Student: The target is a sporulation protein from Alkalicoccobacillus, or possibly one domain of it: MKHRYLAVLLIVVFITGCGEADNTKALSTEVGEPVQRQAEVDEAKQILLSMEEIKDVKGVQYTHLLFLAPDVKQFDRLKLEHVRQEAFQKVKKEYPNAKVHVSTDKKIYMELDKLERKLYDHDISEEELKNKLMKLEEDMKG

The starting design is a 64-residue minibinder: RREYEAYMVYSERTGYYYFFIYYYDRNGRYREARARARAASEAEARAIMAEFEREVLERELERQ

The predicted pose of the binder on its target:
């Protein structure tokens, strides 16, 4: 879900969300520079989650390279390829200048999830991220 | 008022909902605000997301 022009904070939280939620459940919010910009790939995940066939998406970005692995509900091989191609087209339409990689391979999905967690934890350098994604690109053949 | 983008995602592997806000500060530097939480439902997670969004907007985007 894109909120670019809706920067007004809209709180639709009722009293149940406003109980004694002060210090005992305060979020550990961190602010800084990410290891690498992820805004476009995070938007792409939301675009793909709008597709009925996709139940989850992992994805990582390096510069203009978007790597996405949707977890598709079980279909036969031909339907998987059709879903992959539709996912690719939806992302490419939104980001025509990006190099988009979409894979339905479970191994790729798991690798992207690991990278997402490392990025969140800052457990990976930009150079290491680039190297891992270049290897992943070769593995995806696509 | 600066533009920003906000996202919420869930990871079955870790059991956390992850929250992100991306924006450019007044010096043009790209910034990320991030947090995570467990929630019993998506509705609860969205309530937590709203709190996260409010906190970031008030503390980081106003008058930056």

Where does it sit?

Tutor: Its third strand pairs with the target strand E30 to G32, and its sheet meets the target helices bearing D42 and Y120. All structures and binding effects here are computed, and would take experiments to confirm. Mutations are always in the binder, and each step is compared with the best design so far, the reference.

Student: Step 1 makes F19Q and R29H, at strand positions with no steady target contact. Is predicted binding stronger or weaker?

Tutor: Far weaker, with no reliable pose, so the start remains the reference. Contacts don't explain this, though F19 may support the binder's fold.

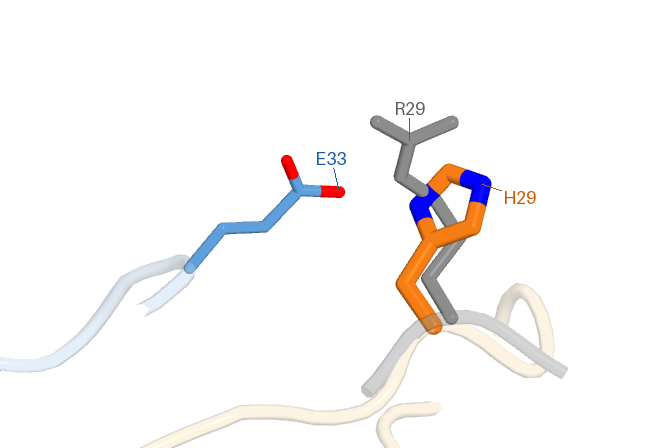
R29H laid onto the reference pose near target E33, with the old side chain gray, the new one orange and target residues blue. Only one of the repeated predictions is pictured each time, with dashes for its possible hydrogen bonds; the discussion ignores those that don't recur across predictions.

Student: Step 2 makes M8R and V9R in the first strand. M8 grazes target Q46, and V9 has no steady partner. True or false: predicted binding weakens.

Tutor: False, it is predicted to strengthen, and both mutations are kept. The pose shifts, R8's backbone hydrogen-bonds to target Q46, and R9 forms a salt bridge with target E116. These gains plausibly outweigh repulsion from the target's nearby K45 and K58.

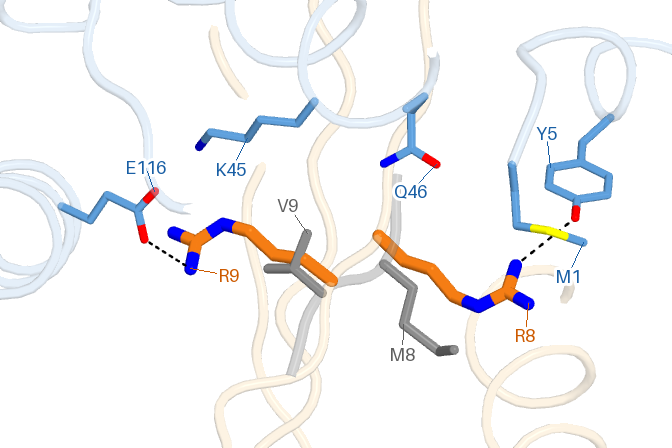
M8R and V9R with target K45, Q46 and E116.

Student: Step 3 makes E32P, E44M and E62T. Only E32 touches the target, pairing backbones with G32 and resting on P34. Is modelled binding unchanged?

Tutor: No, it drops sharply, and no dependable pose is predicted. Proline lacks a backbone NH and probably disrupts strand pairing, although the other mutations may contribute.

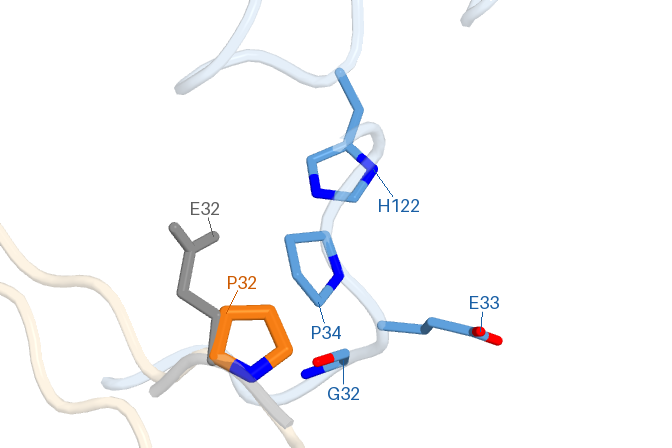
E32P laid onto the reference pose beside target G32, E33 and P34.

Student: Step 4 makes Y7H and F20M. Y7 lies against target D42, E43 and Q46, hydrogen-bonding to E43, while F20 meets target Y120. Is the prediction affinity-enhancing, affinity-reducing or neutral?

Tutor: Strongly affinity-reducing in the model. In a shifted pose, H7 loses that hydrogen bond and target Q46, and M20 only brushes target D42. Histidine may cover this helix less well than tyrosine, but neither mutation is tested alone.

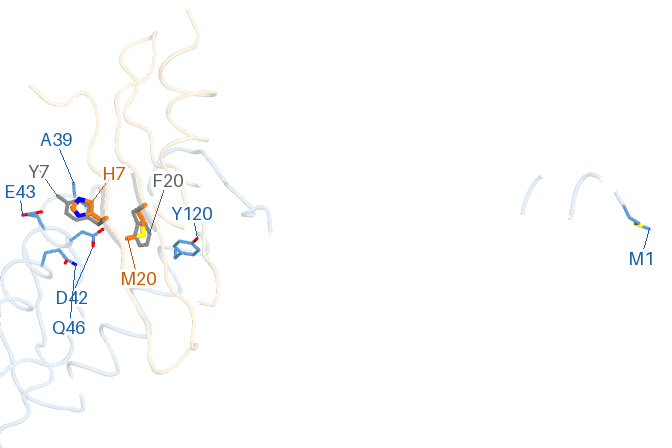
Y7H and F20M with target D42, E43, Q46 and Y120.

Student: Step 5 makes S11D, F20H and Y23F. S11 grazes target K58, F20 rests on target Y120, and Y23 brushes target V31. Stronger or weaker predicted binding?

Tutor: Stronger, by prediction, and all three join the reference. D11 salt-bridges to target K58 despite nearby acids, while H20 and F23 make only light contact. As the pose shifts, binder R9 gains packing against target L49, a salt bridge to D56 and a hydrogen bond to V57's backbone. That network plausibly explains the gain.

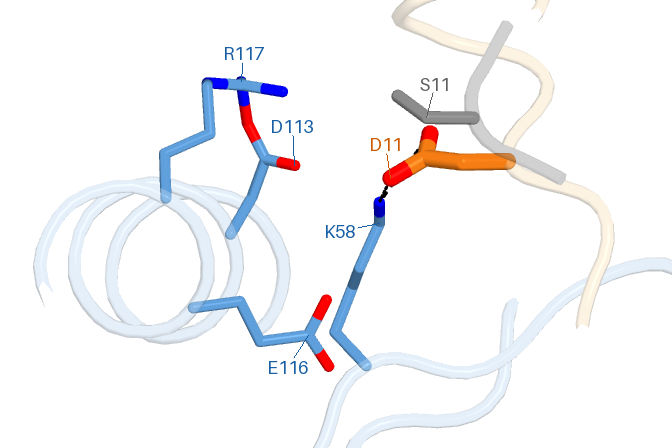
S11D with target K58, D113, E116 and R117.

Student: Step 6 makes Y18F, Y30Q and R59Q. Y18 meets target Y120, Y30 covers target P34 and R37, and R59 grazes target T29. True or false: modelled binding weakens.

Tutor: True, the predicted loss is large. F18 still meets target Y120, but Q30 loses target P34, Q59 has no partner, and binder R9 slips from target L49 and D56. Glutamine may be a poor substitute for a ring lying against proline.

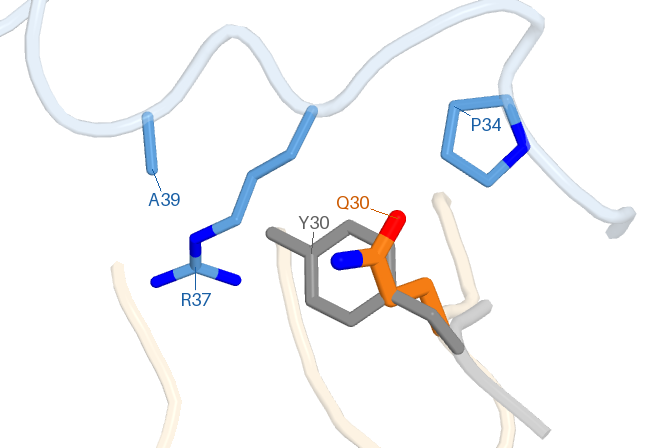
Y30Q with target P34, R37 and A39.

Student: Step 7 makes Y7K and R31I. Y7 covers target D42, E43 and Q46, and R31 touches target G32. Does predicted binding stay the same?

Tutor: No, it falls steeply in the model. I31 adds target V31, but K7 finds no steady contact, and binder R9 loses its step 5 gains. Even an acidic patch can apparently prefer a ring to a positive charge.

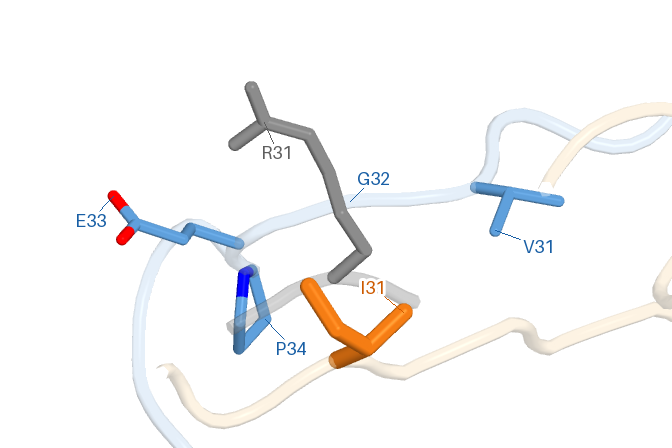
R31I beside target V31, G32, E33 and P34.

Student: Step 8 makes E5W, R8N and Y18I. E5 grazes target A39, R8's backbone bonds to target Q46, and Y18 meets target Y120. How would you classify the expected effect on affinity?

Tutor: As a large predicted reduction. W5 settles against target A39 and I18 keeps target Y120, but N8 loses the backbone bond and binder R9 leaves target L49 and D56. The shifted pose seems to cost more than the added packing repays.

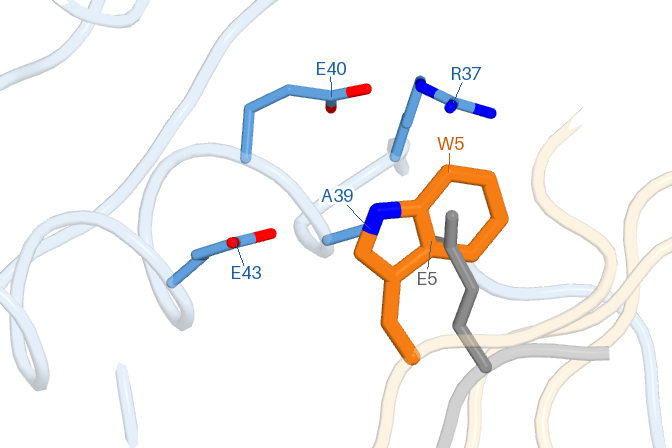
E5W with target R37, A39, E40 and E43.

Student: Step 9 makes E3Y and R8P. E3, in a loop, has no steady partner, and R8 has its backbone bond to target Q46. Is computed binding stronger or weaker?

Tutor: Much weaker. Neither new residue holds the target, and binder Y7 loses target D42 and E43. Proline probably distorts the first strand, displacing its neighbors too.

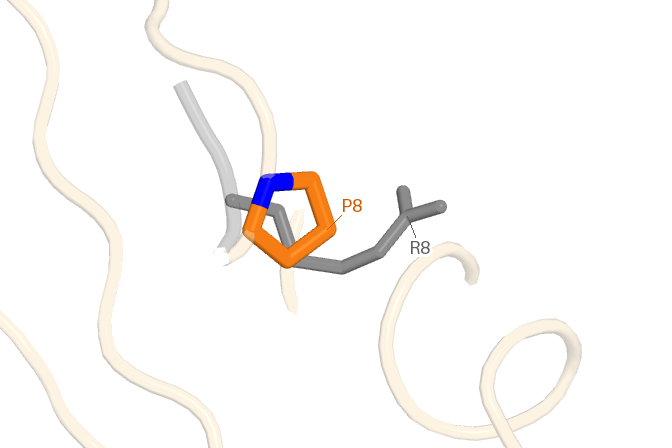
R8P, with the old binder laid onto the new pose and no target residue near enough to draw.

Student: Step 10 makes E5K and R34Q. E5 grazes target A39. R34 pairs backbones and salt-bridges with target E30, and both touches and hydrogen-bonds to target Y120 and H122. True or false: predicted binding weakens.

Tutor: False, it is predicted to strengthen, making this the reference. K5 still only grazes target A39. Q34 gives up the salt bridge and target H122 but keeps the strand pairing and hydrogen-bonds to target E30 and Y120's backbone. Binder E51 also gains target V12. A compact, neutral amide may fit better here, though K5 could share the credit.

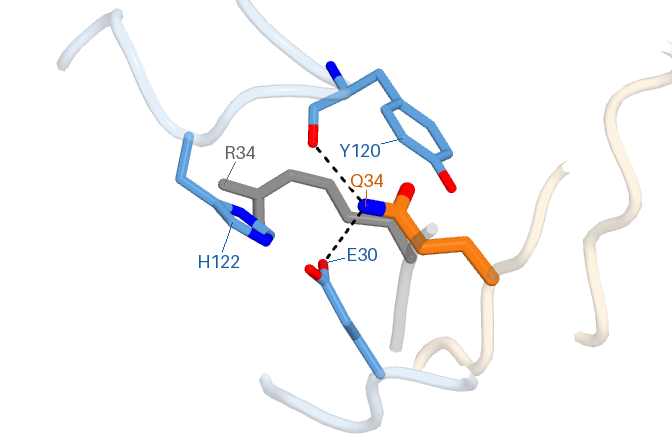
R34Q with target E30, Y120 and H122.

Student: Step 11 makes R8I, R9K and R38I. R8 bonds to target Q46, R9 engages target L49, D56, V57 and E116, and R38 grazes target K25. Is modelled binding unchanged?

Tutor: No, it is predicted to go down. I8 keeps the backbone bond, and I38 has no partner. K9 retains the bridge to target D56 but not E116, suggesting that arginine's broader charged group spans both acids better.

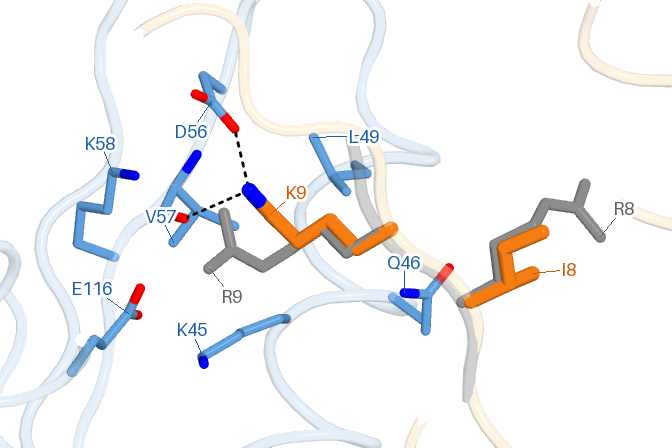
R8I and R9K with target Q46, L49, D56, V57 and E116.

Student: Step 12 makes T14N and Q34R. T14 brushes target R117, and Q34 bonds to target E30 and Y120. Is the prediction affinity-enhancing, affinity-reducing or neutral?

Tutor: Heavily affinity-reducing, as modelled. R34 regains its salt bridge and target H122, yet N14 has no steady contact and binder R9 loses target L49, D56 and V57. Those distant losses may outweigh the local gain.

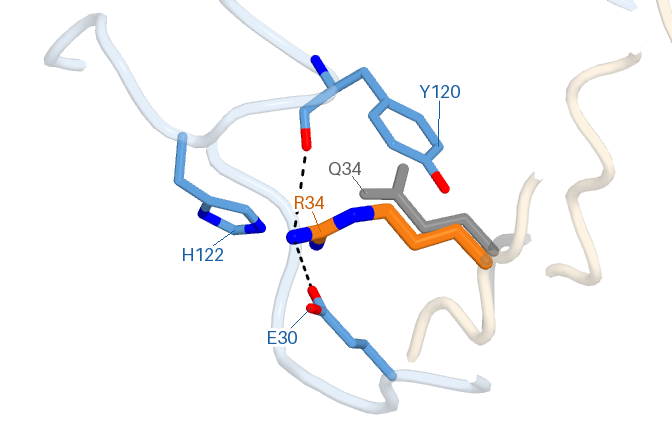
Q34R with target E30, Y120 and H122.

Student: Step 13 makes R9V, H20F and F23Y. R9 bridges target D56 and E116, H20 grazes target D42 and Y120, and F23 rests on target V31. Stronger or weaker in the prediction?

Tutor: Far weaker. F20 recovers packing against target Y120, but Y23 loosens, V9 holds nothing, and binder R8 loses its backbone bond. Losing the arginine's network is the likeliest cause, though it isn't isolated.

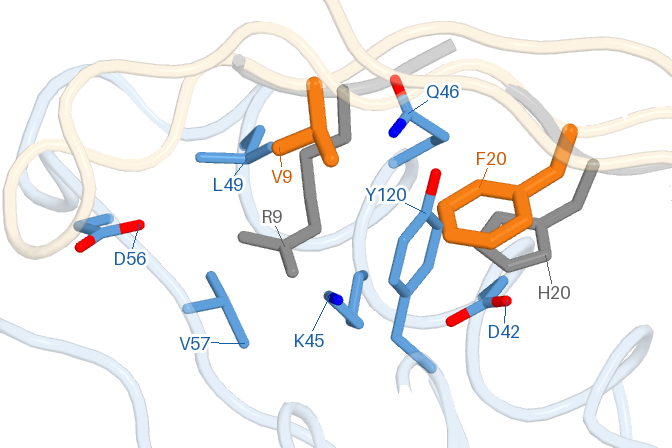
R9V and H20F with target D42, L49, D56 and Y120.

Student: Step 14 makes E32A and Q34R. E32 pairs with target G32 and touches P34, while Q34 bonds to target E30 and Y120. True or false: computed binding weakens.

Tutor: True, and by a wide predicted margin. A32 keeps the same contacts, R34 recovers its earlier ones, and binder E51 loses target V12, which hardly explains so large a drop. Both variants restoring R34 fare badly, casting suspicion on it, but each carries another mutation.

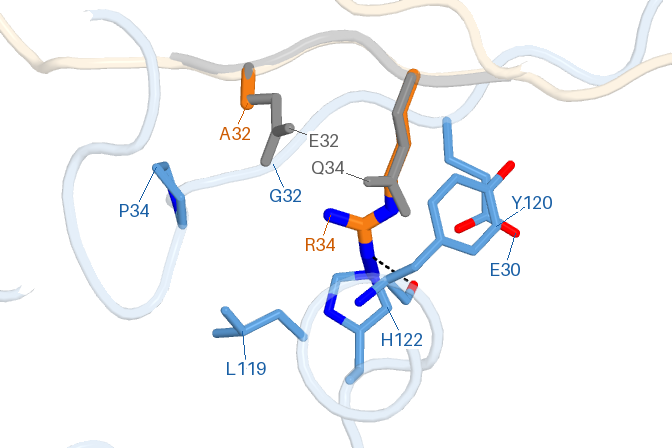
E32A and Q34R with target E30, G32, P34, Y120 and H122.

Student: Step 15 makes R8P and E60Q. R8's backbone bonds to target Q46, and E60, in the binder's helix, touches target V31. Does predicted binding hold steady?

Tutor: No, it plunges in the model, leaving no trustworthy pose. As in step 9, proline in the strand is the likely problem, and E60Q's part is unclear.

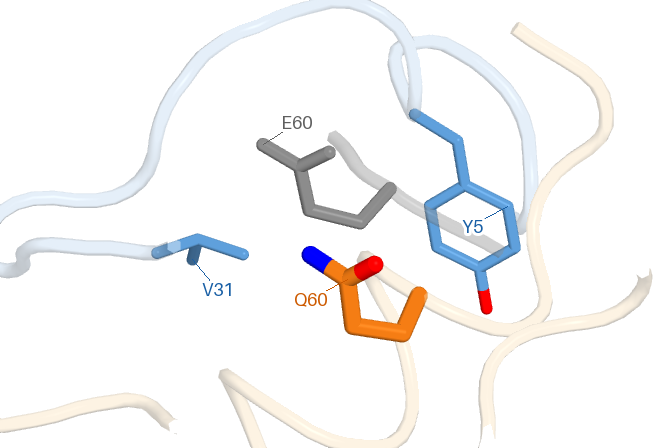
E60Q with target Y5 and V31.

Student: Step 16 makes D11S, R36Q and E55Q. D11 salt-bridges to target K58 and R117, R36 holds target Y120 through packing and a backbone bond, and E55 grazes target T29. How do you classify the expected effect?

Tutor: As greatly reducing predicted affinity, with no reliable placement of the binder. Serine cannot make those salt bridges, which may matter, but the three effects can't be separated.

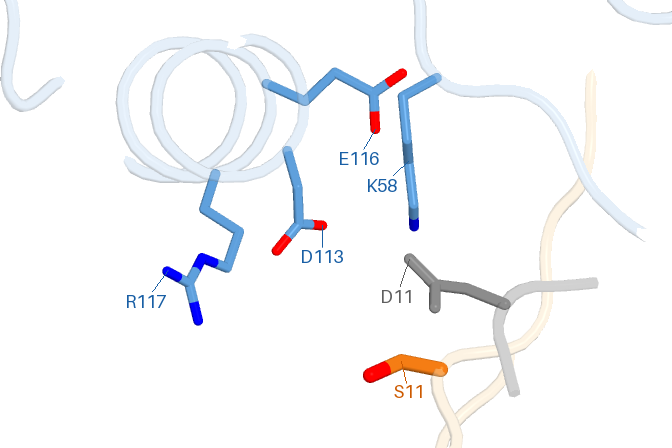
D11S with target K58, D113, E116 and R117.

Student: Which design comes out best?

Tutor: The step 10 reference, carrying E5K, M8R, V9R, S11D, F20H, Y23F and R34Q. It has a confidently modelled interface and is predicted to bind far better than the start: RREYKAYRRYDERTGYYYFHIYFYDRNGRYREAQARARAASEAEARAIMAEFEREVLERELERQ

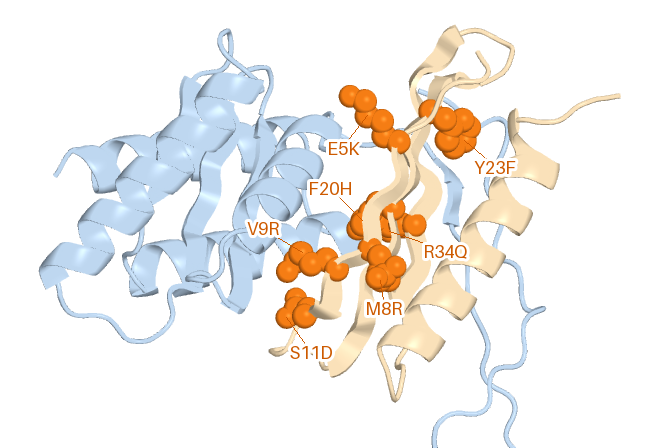
The final complex, with the target pale blue, the binder pale orange and side chains that differ from the start as orange spheres.

Student: So what does this target want from a binder?

Tutor: The predictions favor a first strand with tyrosine at 7 covering the target's D42 to Q46 patch, arginine at 9 spanning target D56 and E116, and aspartate at 11 meeting target K58 and R117. On the third strand, they favor backbone pairing at 32 and 34, an aromatic ring at 30 against target P34, and probably glutamine over arginine at 34. Binder Y18, Q34 and R36 gather around target Y120.

They disfavor proline in these strands, smaller replacements for the tyrosines at 7 and 30, and local gains that pull binder R9 from its partners. Since the mutations always come in groups, each preference is an inference.